The target was a DUF4258 domain-containing protein from unclassified archaea.

Target sequence: MVVEGHLIKKKMKINDFLDYVKNYDNDSIECTKHTFFRFSDKQINDWMNCEKVKTYIKGNIPLFIGEQNNGCYAVFYQFEQKKAIKIIVDVKPEKIKIVTLYVVDKKSIPKKIK

Starting nanobody, numbered sequentially along the chain: QVQLQESGGGLVQAGGSLRLSCAASGSVFNIFLMGWYRQAPGKQRELLASIFLTGSANYADSVKDRFTISRDNAKNTVYLQINSLKPEDTAVYYCNSEKLTFPLIFEEYWGQGTQVTVSS

Here is the predicted structure of the unmutated complex.
């Protein structure tokens, strides 16, 4: 179980993340049993699933990426004017695990991390 | 809610070219995938090309050498350059987009289509 509230200690360059993700094949990006913990069964069955999230990450451009103190990355995407989608990923040498995702205020994106 | 408006269709002779455009308006945040489909009379709609926000593109094998998809993210507009047109390319061409919407659901949006007619 991913512990909420982990501090972001380090910024990752967007282009580095995009290059990293595009080099993984689709089977090397996986979800866990907890990825959709915040989702209803209807959302998961009808419109949201692991394959959709993989495609989203591979095809979208983040606003910000930060390494958390637990070693996972918090990846923030534009959702609405004042909202972002926060996706937590665990990056291993041969795979990426999508730990969880949820909506946050854009104000929660760190402003002062190099 | 996203509105898609295609343009650029018309009548063209075999061997000719057209450039189709599709502009997205409305709630255009988080449109990460846009694409082009076509449907000829009596046939099922088929995917021709798609392009991600990153610029990565995919093509159906049948059009790979003749069609080019591109997008202008600042204008939320996708383009399809269609070259070396054949009579069998005659169809209604549809723009499609996919975005993530509240409460975290992937939704598809479709344009009304633009007719491309290729005379022999």
């Amino acid at each position: 179980m991913v512990v909420e509230g982990h501090l972001i200690k380090k910024k990752m360059k967007i282009n580095d993340f995009l290059d990293y993700v595009k080099n993984y094949d689709n089977d090397s990006i996986e979800c866990t049993k907890h990825t959709f913990f915040r989702f209803s069964d209807k959302q998961i069955n009808d419109w949201m699933n692991c394959e959709k999230v993989k495609t989203y990450i591979k095809g979208n451009i983040p606003l910000f990426i930060g390494e958390q103190n637990n070693g996972c990355y918090a990846v923030f995407y534009q959702f609405e004017q004042k909202k972002a989608i926060k996706i937590i990923v665990d990056v291993k040498p041969e795979k990426i695990k999508i730990v969880t995702l949820y909506v946050v205020d854009k104000k929660s994106i760190p402003k002062k991390i190099k | 809610q996203v509105q898609l408006q295609e343009s650029g269709g018309g009548l063209v002779q075999a061997g000719g070219s057209l450039r189709l455009s599709c502009a997205a308006s409305g709630s255009v945040f988080n449109i990460f995938l846009m694409g082009w489909y076509r449907q000829a009379p009596g046939k099922q709609r088929e995917l021709l090309a798609s392009i991600f926000l990153t610029g990565s593109a995919n093509y159906a094998d049948s059009v790979k050498d003749r069609f080019t998809i591109s997008r202008d993210n600042a204008k939320n507009t996708v383009y399809l350059q269609i070259n070396s047109l054949k009579p069998e390319d005659t169809a209604v061409y549809y723009c499609n987009s996919e975005k993530l919407t509240f409460p975290l659901i992937f939704e598809e949006y479709w344009g009304q289509g633009t007719q491309v007619t290729v005379s022999s």

All structures and binding outcomes described here were predicted by computation, and none was measured.

## Mutant 1: F29L/L53P

In the starting nanobody, F29 of CDR1 lay against target residues Q78 and Q81, while L53 of CDR2 touched the target's N60 and I61 and shared a backbone hydrogen bond with its G59. The double mutation improved predicted binding and became the running best. L29 now met Q78 and E80, and P53 kept both packing partners but lost the hydrogen bond. Nearby, binder T54 reached the target's L18. Proline may have stiffened CDR2 in a useful shape, although the two contributions could not be separated.

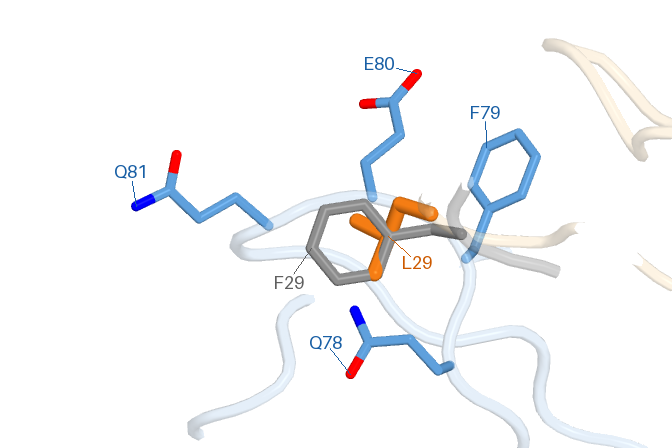
F29L beside target residues Q78 to Q81, with the old side chain in gray, the new one in orange and the target in blue. Here and below, any dashes link polar atoms that lie close in one sampled model; the text follows the consensus of the predictions, so the two can differ.

## Mutant 2: T54R/T101L

Binder T54, in CDR2, contacted the target's L18, G59 and N60 and was hydrogen-bonded to G59, backbone to backbone. T101, in CDR3, only grazed the target's F79. Predicted affinity decreased sharply, and no reliable complex emerged. A long, charged arginine may have been hard to accommodate where the backbones approached so closely, but T101L could also have been responsible.

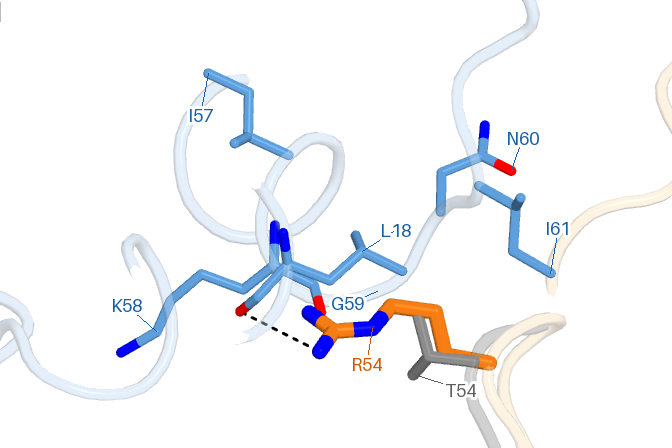
T54R with target residues L18 and I57 to I61.

## Mutant 3: N30W/F52L

N30 of CDR1 rested on the target's F79 and hydrogen-bonded to its backbone, and F52 of CDR2 covered T55 and G59 on a target helix. With both replaced, predicted binding was greatly reduced. The nanobody could not be placed with confidence, so any explanation was tentative: tryptophan was probably too bulky to reproduce the asparagine's hydrogen bond, and leucine offered the helix less surface.

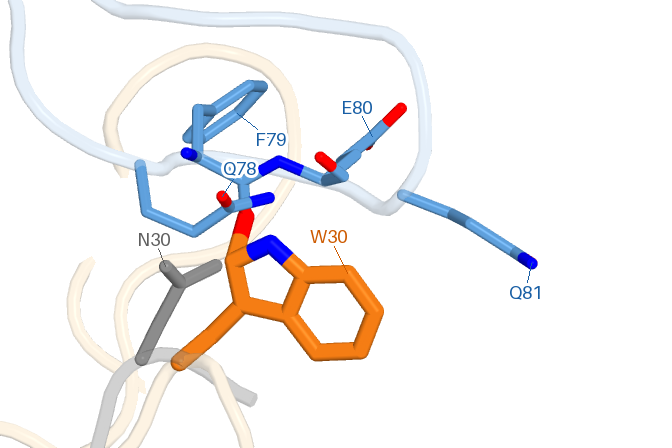
N30W with target residues Q78 to Q81.

## Mutant 4: L100F

L100, in CDR3, packed against the target's aromatic residues Y56 and F79. Exchanging it for phenylalanine decreased predicted affinity. F100 retained Y56 but not F79, and binder T54 lost the target's L18, although binder F102 gained the target's F39. Since both side chains were hydrophobic, the difference probably lay in shape, with branched leucine fitting between the target's rings better than a third ring did.

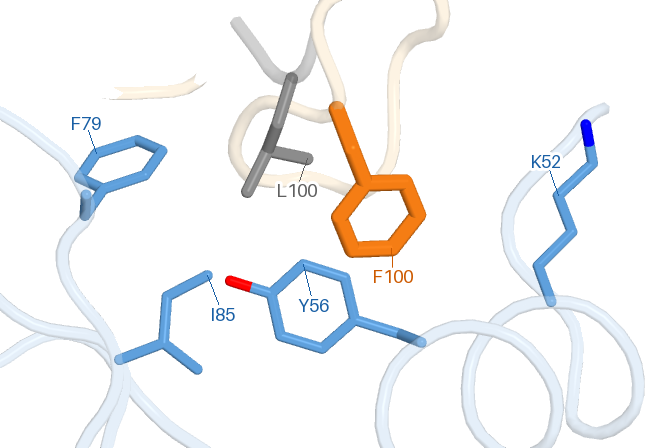
L100F among target residues K52, Y56, F79 and I85.

## Mutant 5: L29H/P53Y

Binder L29 touched Q78 and E80 on a target strand, and binder P53 sat against the target's N60 and I61. A large reduction in predicted binding followed, leaving no dependable pose to inspect. Both mutations put a polar aromatic group in place of a smaller aliphatic one, and tyrosine also removed the proline's backbone constraint. Either change could have disturbed the fit.

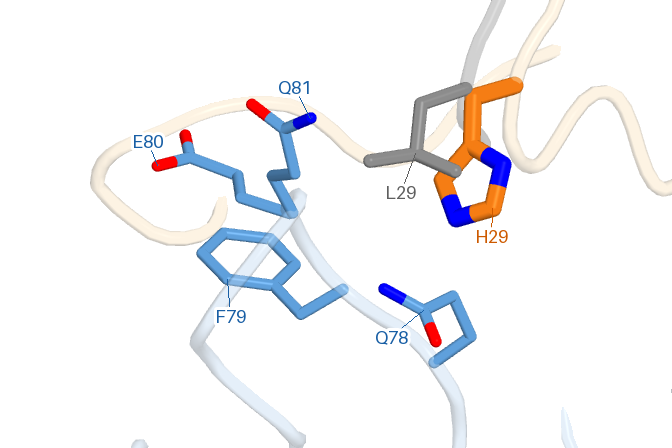
L29H next to target residues Q78 to Q81.

## Mutant 6: F52H/I105W

Here the mutations fell on F52, which lay over the target's T55 and G59, and on I105 of CDR3, which touched the target's W47. Predicted affinity decreased markedly. H52 kept G59 but lost T55, W105 stayed on W47, and binder L29 drew away from the target's Q78. The smaller, more polar histidine may have covered the helix poorly, though the added bulk at position 105 could not be excluded as a cause.

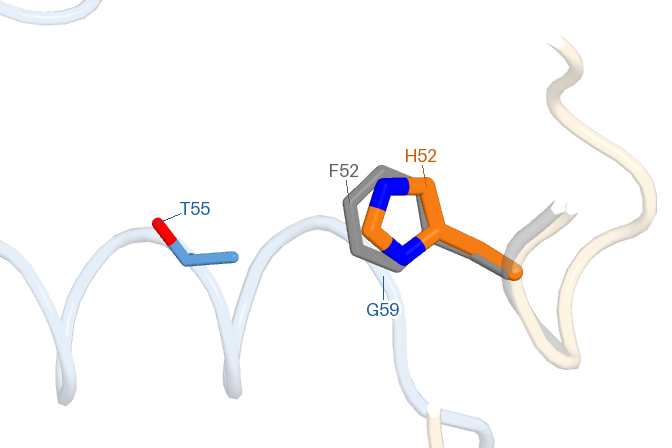
F52H over target residues T55 and G59.

## Mutant 7: F32L

F32, in CDR1, spanned the target's T55, Y56, G59 and N60, where a helix gave way to a loop. This single mutation greatly reduced predicted binding. L32 reached only Y56 and N60, and new contacts from binder L100 to target M48 and from binder L104 to target F79 did not compensate. Glycine leaves a shallow hollow on a helix surface, which a flat ring probably filled better than leucine.

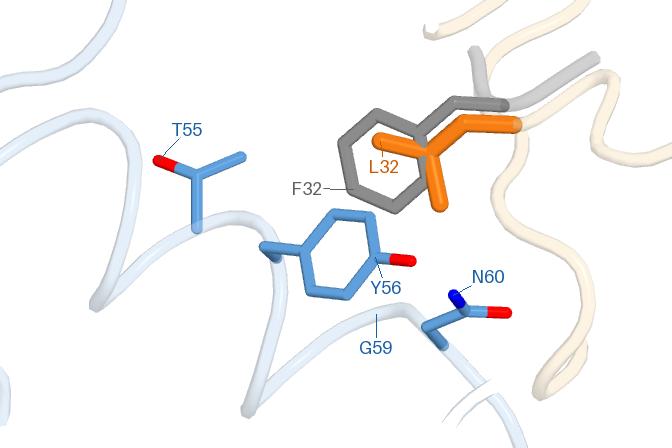
F32L against target residues T55, Y56, G59 and N60.

## Mutant 8: F52L/P53L

These neighbors in CDR2 contacted adjoining parts of the target, F52 at T55 and G59 and P53 at N60 and I61. Predicted binding was reduced. L52 kept the same partners, and L53 recovered the starting design's backbone hydrogen bond to G59 but lost I61. Binder F32 slipped off G59 and N60, and CDR3 contacts shifted. The hydrogen bond apparently did not offset the altered packing, though neither mutation was tested alone.

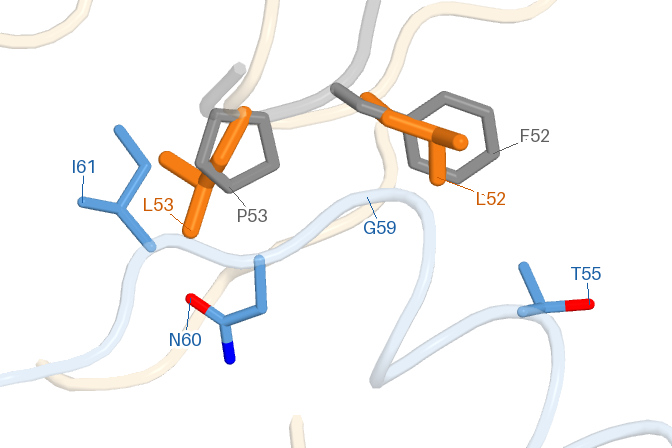
F52L/P53L with target residues T55, G59, N60 and I61.

## Mutant 9: L104M

L104, in CDR3, lay among the target's hydrophobic F39, M48, I85 and L101. With methionine in its place, predicted affinity increased, and the mutant became the running best. M104 retained M48 and L101 and extended to the target's K52, V53 and Y56. The partners it gave up passed to its neighbors, F39 to binder F102 and I85 to binder P103. The flexible, unbranched side chain probably let the loop settle more fully into this nonpolar patch.

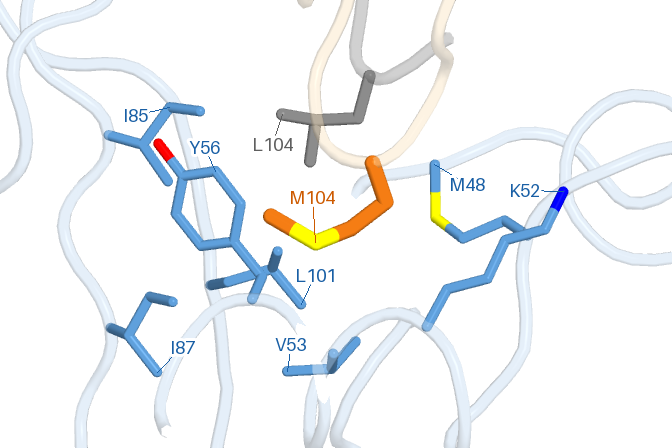
L104M among target residues M48, K52, V53, Y56, I85, I87 and L101.

## Mutant 10: F32Y

This mutation added a hydroxyl to the binder ring that covered the target's T55, Y56, G59 and N60. Predicted binding was much reduced relative to the running best. Y32 hydrogen-bonded to the backbone of T55 and still touched Y56 and N60, but no longer packed against T55 or G59. Making room for the hydroxyl may have displaced the ring, at a cost that the new bond did not repay.

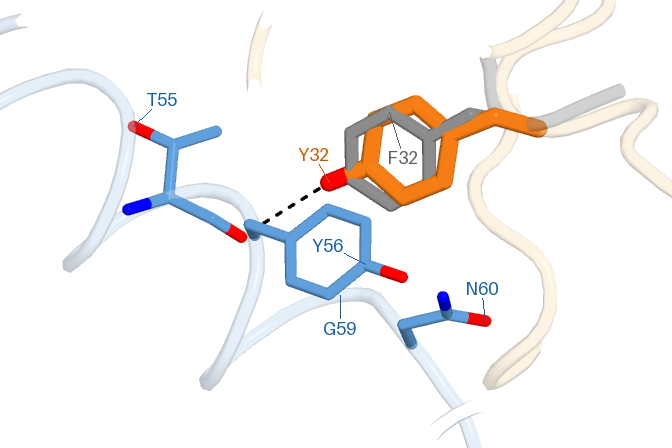
F32Y with target residues T55, Y56, G59 and N60.

## Mutant 11: L29N/L100T

Two binder leucines were replaced, L29 against the target's Q78 and E80 and L100 against its Y56 and F79. The result was a steep decrease in predicted affinity. N29 kept only Q78, and T100 only F79. Both replacements were smaller and more polar, so lost nonpolar packing was the likely cause, in unknown proportion between the sites.

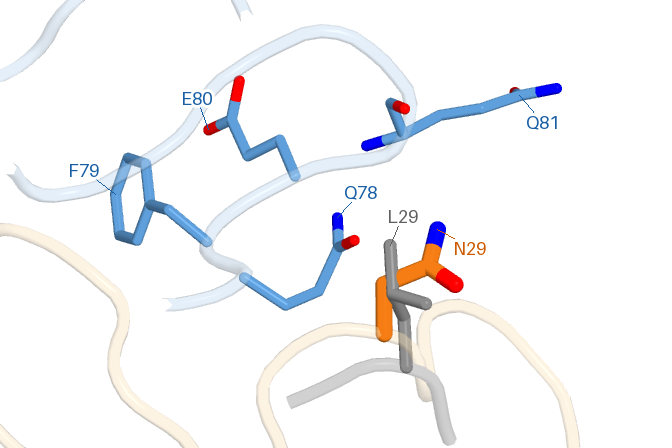
L29N beside target residues Q78 to Q81.

## Mutant 12: P53S/P103G

Binder P53 touched the target's N60 and I61, while binder P103, in CDR3, contacted the target's F39, F79, I85 and V103. Removing both prolines greatly reduced predicted binding, and no credible binding mode was found. Serine and glycine would have loosened both loops and supplied less packing surface, but the effect could not be assigned to either position.

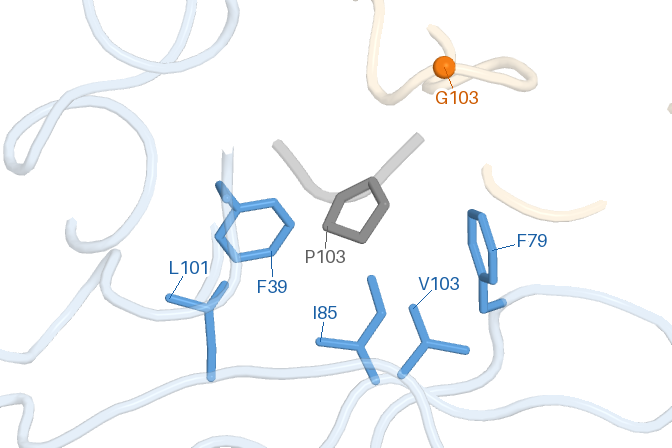
P103G, with the mutant laid onto the earlier design's pose, near target residues F39, F79, I85, L101 and V103.

## Mutant 13: F102R/P103S

In CDR3, F102 lay against the target's F39 and Q43, and P103 against its F39, F79, I85 and V103. Predicted binding was improved, and this pair was carried forward into the running best. R102 formed a salt bridge with the target's E80, and S103 made a backbone hydrogen bond to its Q43. Binder E98 regained the salt bridge to target K52 seen in the starting design, and binder L100 reached the target's W47. M104 left the target's V53, Y56 and L101 and gained F39.

The loop thus appeared to have rearranged, adding complementary charge pairs while methionine covered the hydrophobic patch. Proline at position 103 was evidently dispensable in this context, but neither mutation could take the credit alone.

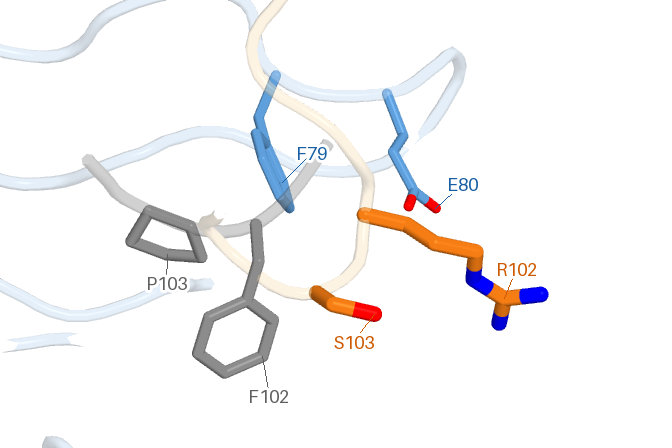
F102R/P103S, with the old binder laid onto the new pose, near target residues F79 and E80.

## Mutant 14: N30V/F32K

Both mutations lay in CDR1, where N30 hydrogen-bonded to the backbone of the target's F79 and F32 covered the target's T55, Y56, G59 and N60. Predicted affinity decreased drastically, and the modelled complex was too uncertain to interpret. Valine had no side-chain group able to make the hydrogen bond, and lysine put a charge where even conservative changes had fared badly. Both may have contributed.

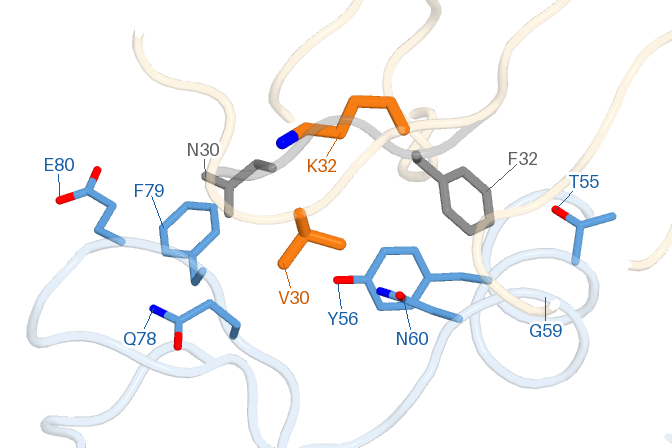
N30V/F32K, with the mutant laid onto the earlier design's pose, near target residues T55, Y56, G59, N60 and Q78 to E80.

## Mutant 15: T54S/F106S

Binder T54 contacted the target's L18, G59 and N60 and hydrogen-bonded to G59. F106, in CDR3, packed against the target's W47 and K52, with a backbone hydrogen bond to its D46. The two serines left predicted binding severely reduced. S54 kept the hydrogen bonds but lost L18 and N60, while S106 added a hydrogen bond to D46 but lost K52. Binder F32 also withdrew from G59 and N60. Hydrogen bonds seemed unable to stand in for the packing of the missing methyl group and ring.

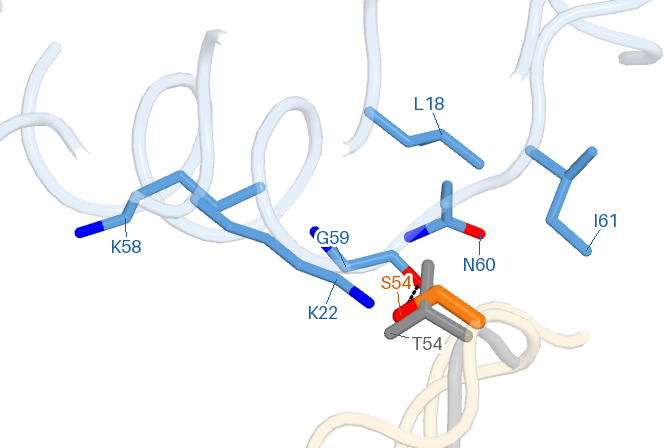
T54S with target residues L18, K22 and K58 to I61.

## Mutant 16: F32W

A larger ring was placed at binder position 32, where phenylalanine had touched the target's T55, Y56, G59 and N60. Predicted affinity decreased substantially. W32 kept all but G59. Elsewhere, binder L29 lost the target's Q78 and M104 lost its Q43 and W47, although L100 gained I85. The indole may have shifted the whole nanobody. Like L32 and Y32, it failed to touch G59, which suggested a site closely matched to phenylalanine.

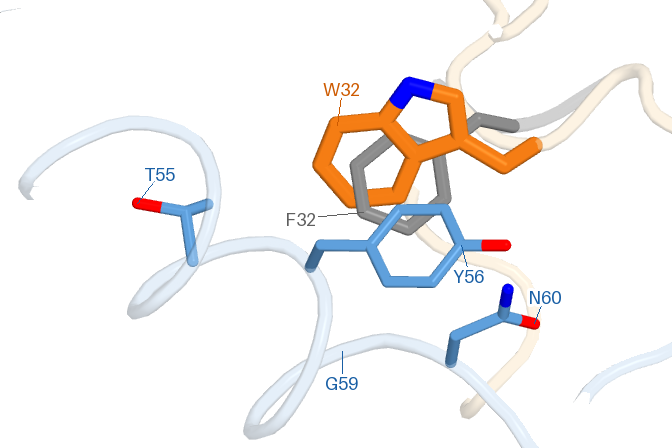
F32W against target residues T55, Y56, G59 and N60.

## Mutant 17: L29I

Binder L29, which rested on the target's Q78 and E80, was exchanged for its isomer. Predicted binding was essentially unchanged, and the running best kept leucine. I29 preserved both contacts and also touched the target's Q81, suggesting that this site was fairly indifferent to how an aliphatic side chain branched.

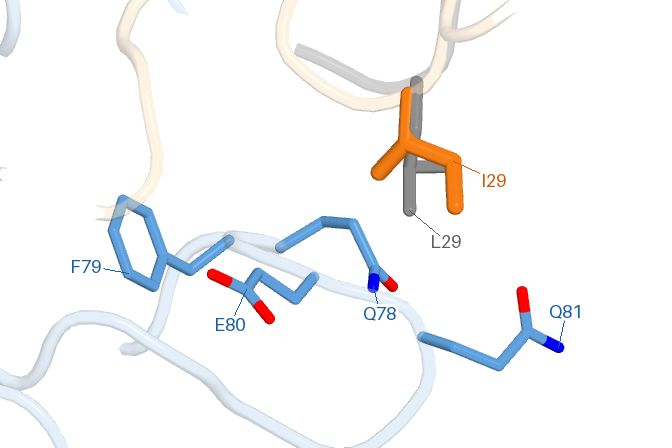
L29I alongside target residues Q78 to Q81.

## Requirements of the target

The best design overall was mutant 13, which carried F29L/L53P/F102R/P103S/L104M and had a confidently modelled interface. Its predicted binding was greatly improved over that of the starting nanobody.

Final sequence: QVQLQESGGGLVQAGGSLRLSCAASGSVLNIFLMGWYRQAPGKQRELLASIFPTGSANYADSVKDRFTISRDNAKNTVYLQINSLKPEDTAVYYCNSEKLTRSMIFEEYWGQGTQVTVSS

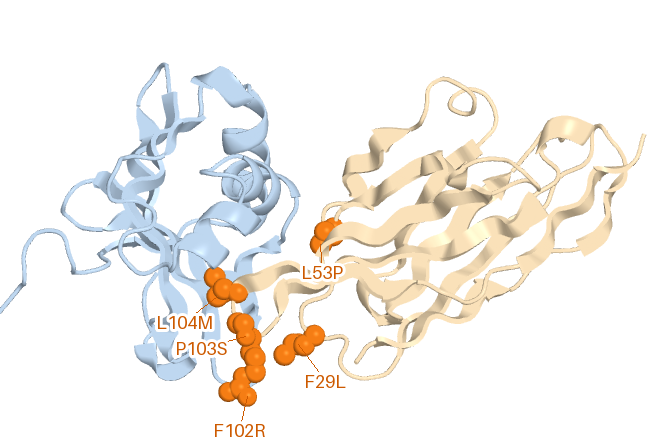
The final complex, with the target in pale blue, the binder in pale orange and the side chains that differ from the start as orange spheres.

The predictions favored close nonpolar packing over the target's surface from T55 to I61. The clearest requirement was phenylalanine at binder position 32, where leucine, tyrosine and tryptophan each greatly reduced predicted binding. Binder F52, P53 and T54 completed this patch, although the evidence for them came only from double mutants. Along the target's Q78 to E80 strand, the favored arrangement was leucine or isoleucine at binder position 29, with N30 bonded to the target backbone.

In CDR3, the predictions preferred leucine to phenylalanine at position 100, against the target's W47, Y56 and F79, and flexible methionine at 104, finally against its F39, Q43, W47, F79, I85 and V103. Binder I105 and F106 covered the target helix between K42 and K52. Around this packing, the best design paired binder R102 with target E80 and binder E98 with target K52, and made backbone hydrogen bonds from S103 to the target's Q43 and from F106 to its D46. The predictions argued against altering the ring at position 32, adding bulk at 100, or giving up close packing for a hydrogen bond unless a neighboring residue took that packing over.